Substitutions in an antibody Fv against a Vibrio helix-turn-helix regulator

The target was a helix-turn-helix transcriptional regulator from the Vibrio harveyi group.

Target sequence: MLENYPQKTILDFVSMEEMQSLFGSRRSIYDQIQDGRLPKPLNPYGNRRMWPKSEILELQRAILLGYTKPQIKELVVELTAKRKELAESLVSPQEQKTELAK

Starting Fv, with the heavy chain (HC) and light chain (LC) each numbered sequentially: VH: EVQLQQSGAELVKPGASVKLSCKASGYTFTSYYMHWVKQRPGRGLEWIGRILPSAGLTKYNLKFKSKATLTVDKPSSTAYMQLSSLTSEDSAVYYCARTGYFYYDAFDYWGQGTTLTVSS VL: QAVVTQESALTTSPGETVTLTCRSSTGALILLAHPNWVQEKPRHLFTGLIGGTSNRVPGVPARFSGSLIGNKAALTITGAQTEDEAIYFCALGIFLRTVFGGGTKLTVL

In silico complex, binder last:
């Protein structure tokens, strides 16, 4: 079960290698990103492409439920829009309280 | 303590528009989905739609897509629902309710409801 | 469109165990629909009980539990109390939308 922020102060990520086992070749993954069916990766260390695990799990759930391509694209937009909240889970409790007071 | 305080009852004429409000307090407004729900006597609950306040991202029940418009004002932690082209079918009690990071999390807090009466 | 179906009314007695159910017309995979349970008491008092099939909202009495029975969501009240007399709504989250059921009126006599 996830709290207000789905990740703790340490986020779980899915690597490009793991994505390939789930969504196909590297080329196919970039094609799906370009078409909006996968979210763009993050570069948490500047040179590795990774995805928040919570986003990938949600996409797998959608596939199992039989979402159409337009529905998958809608989901990707929503997942991407929530990345601010996800990023805030990485801020220390002190910094997080200060930002939330604004 | 989490509170969702809704605006007062409205009496309006057919064809008009109305804007209902839901002021949130006691939590980080941008971290929770805000939903709007319609209740008519004997008809149970109808989900109208939701908004993710941080991005203004909305999703609507297709039945209400042309009827309702959801917005937020982040500085005041207030969610709004505008209902247009009102008819007697829009007379109901309207609630705001929140869910967590996922839109399908528990509806843990509800507003007190706003009664809308559309007189013909 | 999905239709969410609940019993219209159930009657129980104090101390008894009662189970309310919820299903979807398209819900072959009810587990993935993330059933929610909400209680409505008089004066339009709404309280969230369960989210994510079985996750009790903090402060909700332990006698309320959520589960799956076959391809239905279930809300079980173990040792019903008179104050549990209420209307109980199920909500399912699928295709990025939420669908409420018609509600079950629970009478405790």

Every structure and binding outcome here was computed, and none was measured by experiment.

1. The first variant was HC S31→Y + HC L57→I. S31, in CDR-H1, only grazed target E85, while L57, in CDR-H2, lay against target V77 and E78. The predicted verdict was a binder equivalent to the starting design, which remained the incumbent. In a shifted pose, Y31 rested on target E88 and I57 moved over to target A81. The substitutions seemed to exchange one set of modest contacts for another.

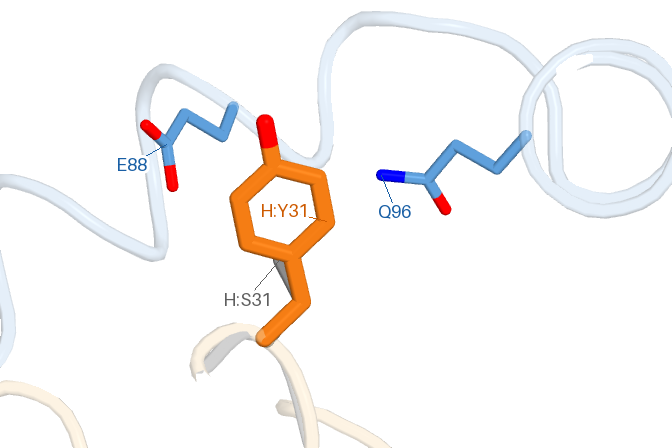
HC S31→Y near target E88 and Q96, with the old binder laid onto the new pose, the old side chain gray, the new one orange and target residues blue. In every panel, a dashed line is a polar contact in that particular model; the text goes by what most predictions agree on, which may be fewer bonds.

2. LC H34→Y changed a CDR-L1 histidine that lay against target R61 and hydrogen-bonded to it. With this substitution the complex was predicted to be more stable, and the variant became the incumbent. The Fv repositioned, and Y34 made hydrogen bonds and close contact with both R61 and target E58. Tyrosine reaches farther than histidine and its hydroxyl can both donate and accept, which probably let it serve an acid and a base one helical turn apart.

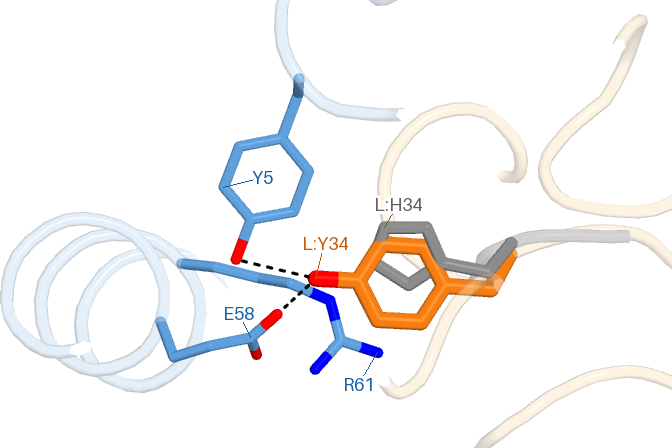
LC H34→Y with target Y5, E58 and R61, the old binder laid onto the new pose.

3. HC S31→Y was next tried alone, where the serine was just within reach of target E85 and E88. Relative to the incumbent, predicted affinity stayed at baseline, and the substitution was not kept. Y31 lay across both glutamates and hydrogen-bonded to E88, but the pose moved and HC L52 came away from target A81. That loss may have offset what the ring added.

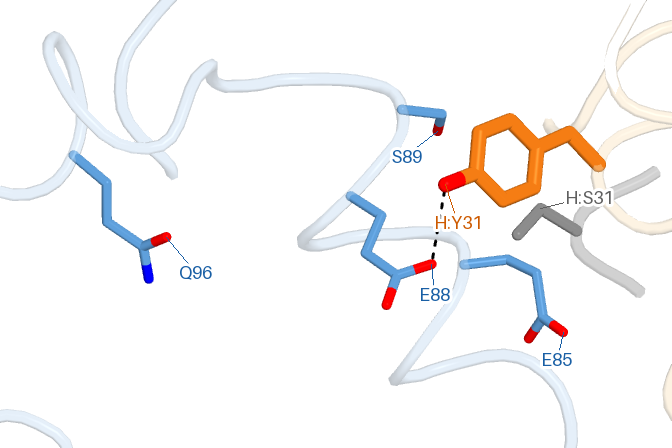
HC S31→Y with target E85, E88, S89 and Q96.

4. HC S31→Y + HC F102→M paired the same substitution with one in CDR-H3. S31 still skimmed target E85 and E88, and F102 made only glancing contact with target S54. The bottom line was improved predicted binding, and both substitutions entered the incumbent. Y31 covered target E85, E88 and S89 and hydrogen-bonded to E88, while M102 settled against target S54 and L86. HC Y33 gained a hydrogen bond to target K82, and HC S54 lost its bond to E85. Since Y31 alone had been neutral, M102 made the difference in this background, perhaps because a flexible chain fitted against L86 more easily than a rigid ring. Whether it needed Y31 was not tested.

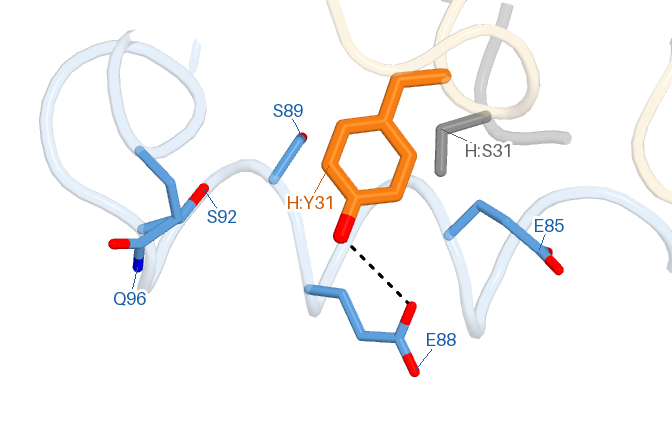
HC S31→Y with target E85, E88, S89, S92 and Q96.

5. HC T58→I replaced a CDR-H2 residue that had no lasting contact with the target. The prediction was a severely impaired binder, and the incumbent stood. I58 did not engage the target either, yet the Fv moved, HC Y31 left target S89 and HC Y32 let go of target E95. Direct contacts did not explain so large a loss. The threonine may have helped to position its neighbors HC L57 and K59, which did meet the target.

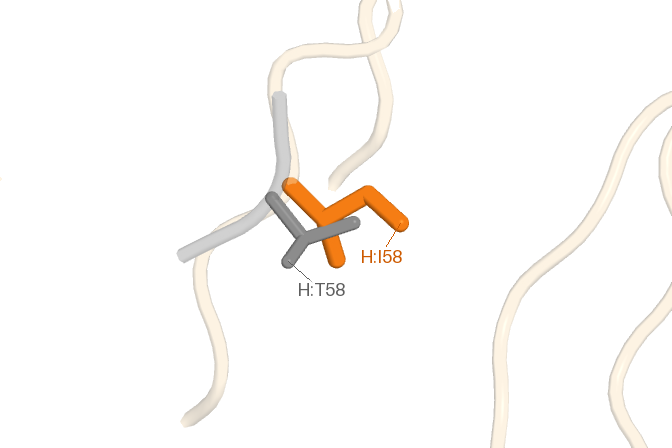
HC T58→I, with no target residue close enough to be drawn.

6. In HC Y33→V + HC R98→Y, the CDR-H1 tyrosine had hydrogen-bonded to target E78 and K82, whereas R98, at the base of CDR-H3, had stayed clear of the target. The complex was expected to be far less stable, and the pair was rejected. Neither new residue held on to the target, and in the altered pose HC Y31 lost target E85 and E88. Valine has neither the reach nor the hydroxyl to bridge E78 and K82. An arginine at the base of CDR-H3 often supports that loop, however, so either substitution could have done harm.

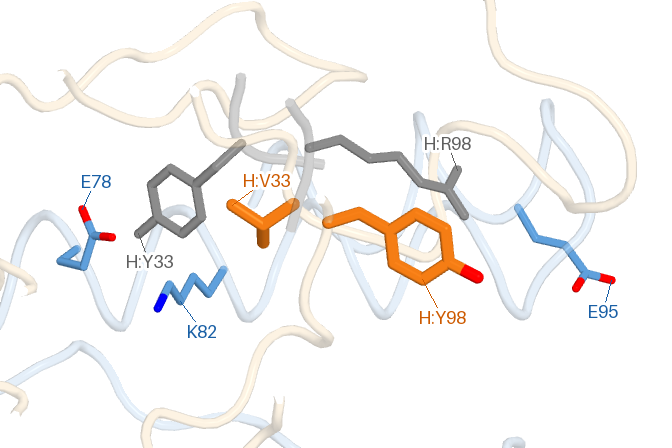
HC Y33→V + HC R98→Y with target E78, K82 and E95.

7. HC Y103→K + LC L31→M altered CDR-H3 and CDR-L1. Y103 had sat against target E58 and L75 and hydrogen-bonded to target E78, while L31 had no consistent partner. Predicted affinity fell far below the incumbent's, and neither change was kept. K103 only brushed E58, M31 stayed off the target, and the displaced Fv lost the HC Y31 bond to target E88. Despite the nearby acids, lysine formed no salt bridge. Loss of the ring was the likelier cause, although it was not isolated.

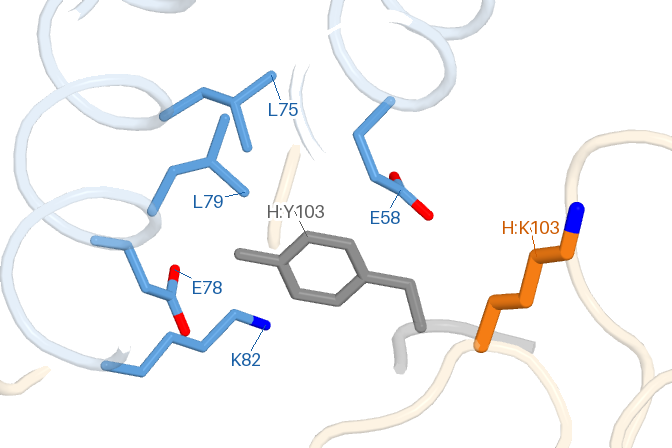
HC Y103→K with target E58, L75, E78, L79 and K82.

8. HC M102→W + LC L96→R changed both third CDRs. M102 had touched target S54 and L86. L96 had nestled among target Y67, E74 and L75, with a backbone hydrogen bond to Y67. Much poorer binding was predicted, so the incumbent stayed. W102 met target S54, E58 and L79 but not L86, and R96 formed salt bridges with target E58 and E78 while losing the backbone bond. The pose changed, costing the HC Y31 bond to target E88. The larger side chains may have pushed the Fv out of register, and the new salt bridges did not rescue the pair.

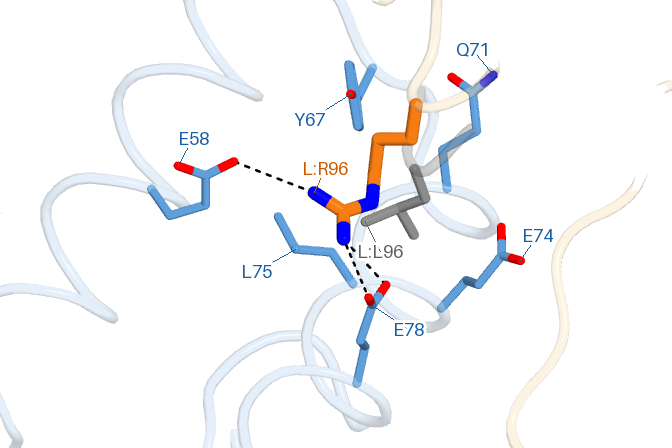
LC L96→R with target E58, Y67, Q71, E74, L75 and E78.

9. HC Y33→H changed only the tyrosine that bridged target E78 and K82. The computed verdict was a badly impaired binder, and it was discarded. H33 made no more than a faint contact with K82, the Fv shifted, and HC Y31 came off target E85. Histidine is aromatic and can hydrogen-bond, but it was probably too short to put a polar group where the hydroxyl had been. The same shortfall would account for the lost contacts with valine.

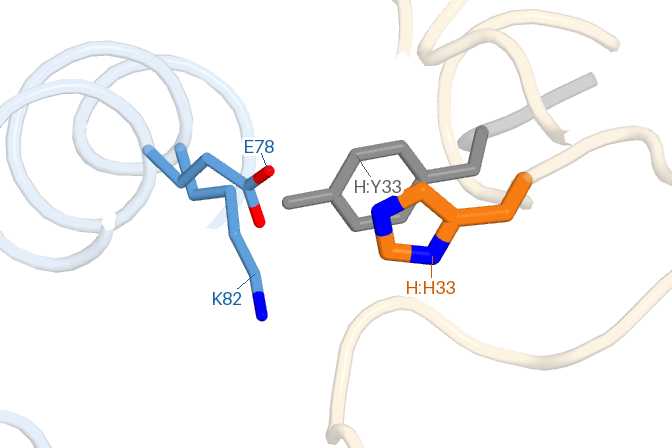
HC Y33→H with target E78 and K82.

10. HC R50→Y + HC Y103→V replaced two partners of target E78. R50, in CDR-H2, had formed a salt bridge with it, and Y103 had hydrogen-bonded to it while covering target E58 and L75. The modelled complex was much less stable, and the incumbent was retained. Y50 still touched and hydrogen-bonded to E78, but V103 scarcely reached target E58 and K82. In the new pose LC R97 picked up a salt bridge with target E74. That apparently could not make up for removing both a charge pair and a well-seated ring, whose separate costs remained unknown.

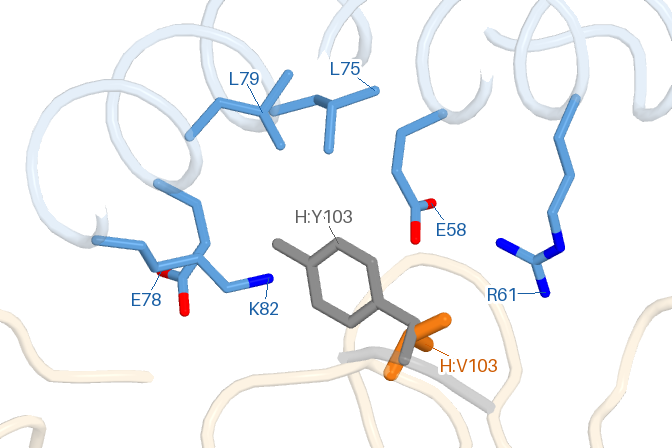
HC Y103→V with target E58, R61, L75, E78, L79 and K82.

11. LC L31→I exchanged a CDR-L1 leucine, which had no regular contact with the target, for its isomer. Predicted affinity held at the incumbent's level, and the leucine was retained. I31 also stayed off the target, so a conservative change here presumably had little to disturb.

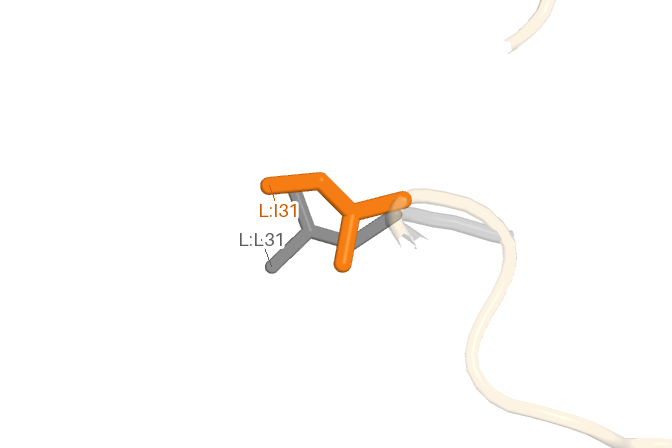
LC L31→I, with the old binder laid onto the new pose and no target residue close enough to be drawn.

12. LC L31→Y + LC L96→H combined that peripheral position with the CDR-L3 leucine lying among target Y67, E74 and L75. The result was poorer predicted binding, and the pair was dropped. Y31 found no partner. H96 kept its contact and backbone bond with Y67 but lost E74 and L75, and as the Fv moved, HC Y103 lost L75 and its bond to target E78. A polar ring may have suited this partly hydrophobic patch less well than leucine, though an indirect effect of Y31 could not be excluded.

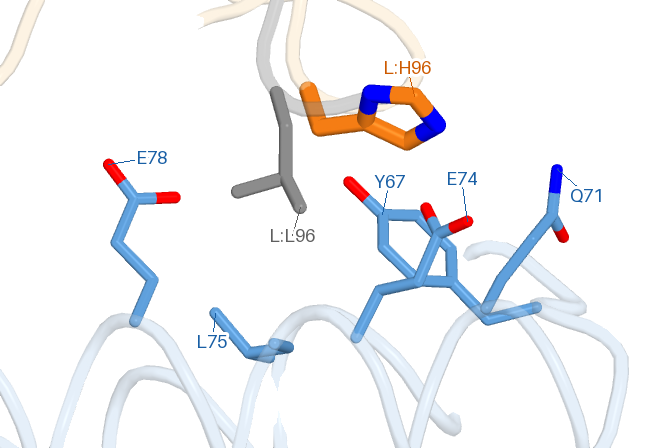
LC L96→H with target Y67, Q71, E74, L75 and E78.

13. In HC Y31→R + HC Y104→D, Y31 had covered target E85, E88 and S89 and hydrogen-bonded to E88, while Y104, in CDR-H3, had only skimmed target P6. This binder was predicted to be greatly impaired and was not kept. R31 bonded only to the backbone of E88, D104 had no stable contact, and HC M102 lost target L86. Arginine did not pair with the glutamates, and aspartate may have unsettled CDR-H3. Since even serine had been tolerated at HC 31 earlier, losing that ring was unlikely to be the whole explanation.

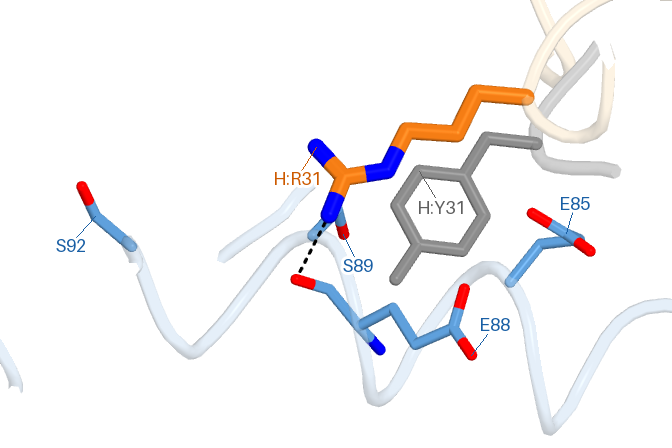
HC Y31→R with target E85, E88, S89 and S92.

14. HC Y101→L changed a CDR-H3 residue that lay along target K82 and E85 and made a backbone hydrogen bond to K82. The complex was expected to be about as stable as before, so the incumbent stood. L101 preserved these contacts and added target L86, a natural partner for leucine. The pose shifted, however, with HC Y103 losing target L75 and its bond to target E78, and LC Y34 easing off target E58. Gains and losses seemed to cancel.

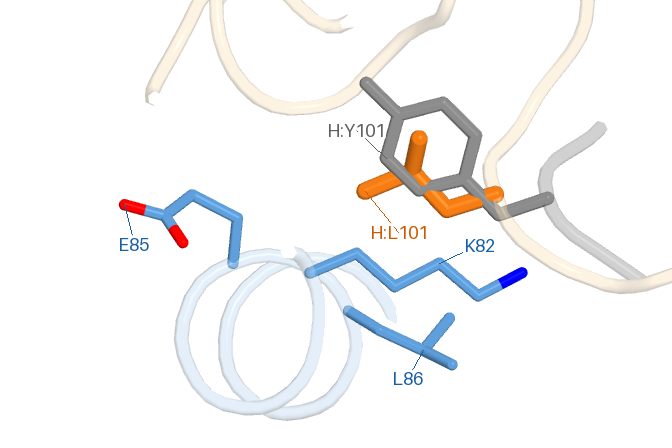
HC Y101→L with target K82, E85 and L86.

15. HC Y33→V + LC Y34→L removed the tyrosines that bridged target E78 and K82 and target E58 and R61, respectively. Computed affinity dropped steeply from the baseline, and both substitutions were rejected. V33 again failed to engage, and L34 merely leaned on R61 in a changed pose. Aliphatic side chains cannot make the lost hydrogen bonds, so both sites probably contributed, in keeping with the single substitutions at each.

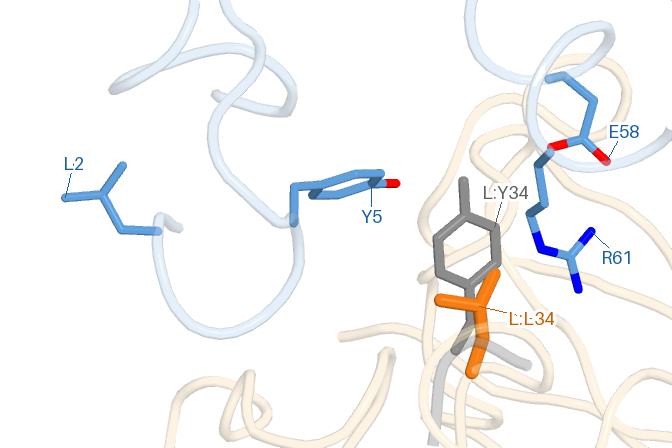
LC Y34→L with target L2, Y5, E58 and R61.

16. HC Y101→L + LC I94→T combined the change beside target K82 and E85 with one at a CDR-L3 isoleucine that had no persistent target contact. The bottom line was improved predicted binding, and this variant became the incumbent. L101 again added target L86, and T94 came to rest on target L65. Its neighbor LC F95 left target Q71 and spread over target E74, L75 and E78, while HC Y103 kept its hold this time. Because L101 alone had been neutral, T94 tipped the balance in this background, perhaps by letting CDR-L3 seat more closely. It was not tried without L101.

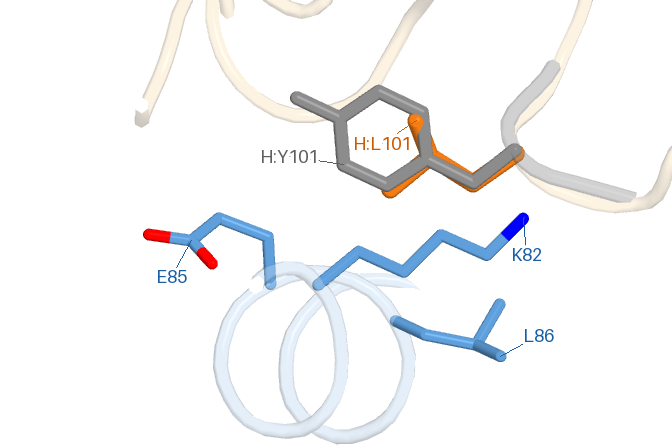
HC Y101→L with target K82, E85 and L86.

That last variant was the best of the run. It carried HC S31→Y + HC Y101→L + HC F102→M + LC H34→Y + LC I94→T, was predicted to bind far better than the starting Fv, and had a confidently modelled interface.

Final sequence: VH: EVQLQQSGAELVKPGASVKLSCKASGYTFTYYYMHWVKQRPGRGLEWIGRILPSAGLTKYNLKFKSKATLTVDKPSSTAYMQLSSLTSEDSAVYYCARTGLMYYDAFDYWGQGTTLTVSS VL: QAVVTQESALTTSPGETVTLTCRSSTGALILLAYPNWVQEKPRHLFTGLIGGTSNRVPGVPARFSGSLIGNKAALTITGAQTEDEAIYFCALGTFLRTVFGGGTKLTVL

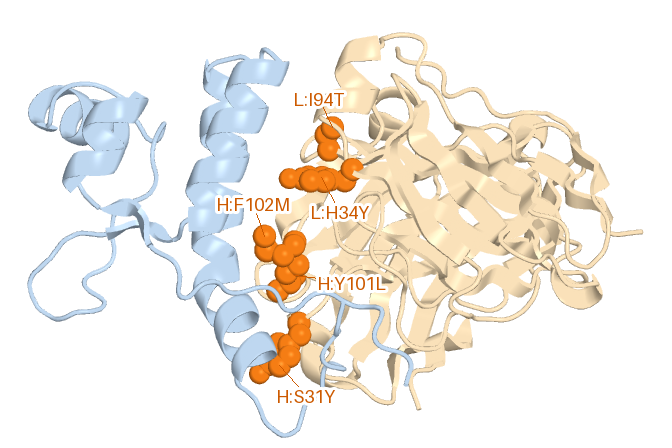
The final complex, with the target pale blue, the binder pale orange and side chains that differ from the start as orange spheres.

Above all, the predictions favored tyrosines that reached the charged residues on the target's helices. HC Y33 bridged target E78 and K82, LC Y34 bridged target E58 and R61, and HC Y103 lay against target E58 and L75 while bonding to E78 and K82. HC Y31 covered the region around target E88 but brought no predicted gain alone. HC R50 and K59 supplied salt bridges to target E78 and E74, although neither was tested separately.

Around this polar center, the models favored hydrophobic contact: leucine and methionine at HC 101 and 102 against target L86, LC L32 and a small threonine at LC 94 against target L65, and LC F95 and L96 on the patch around target Y67. They argued against shortening HC Y33 or changing the noncontacting HC T58 to isoleucine. Variants that replaced HC Y103, put a polar or charged side chain at LC 96, or introduced lysine or arginine near the target's glutamates were also disfavored, though each of those carried a second substitution.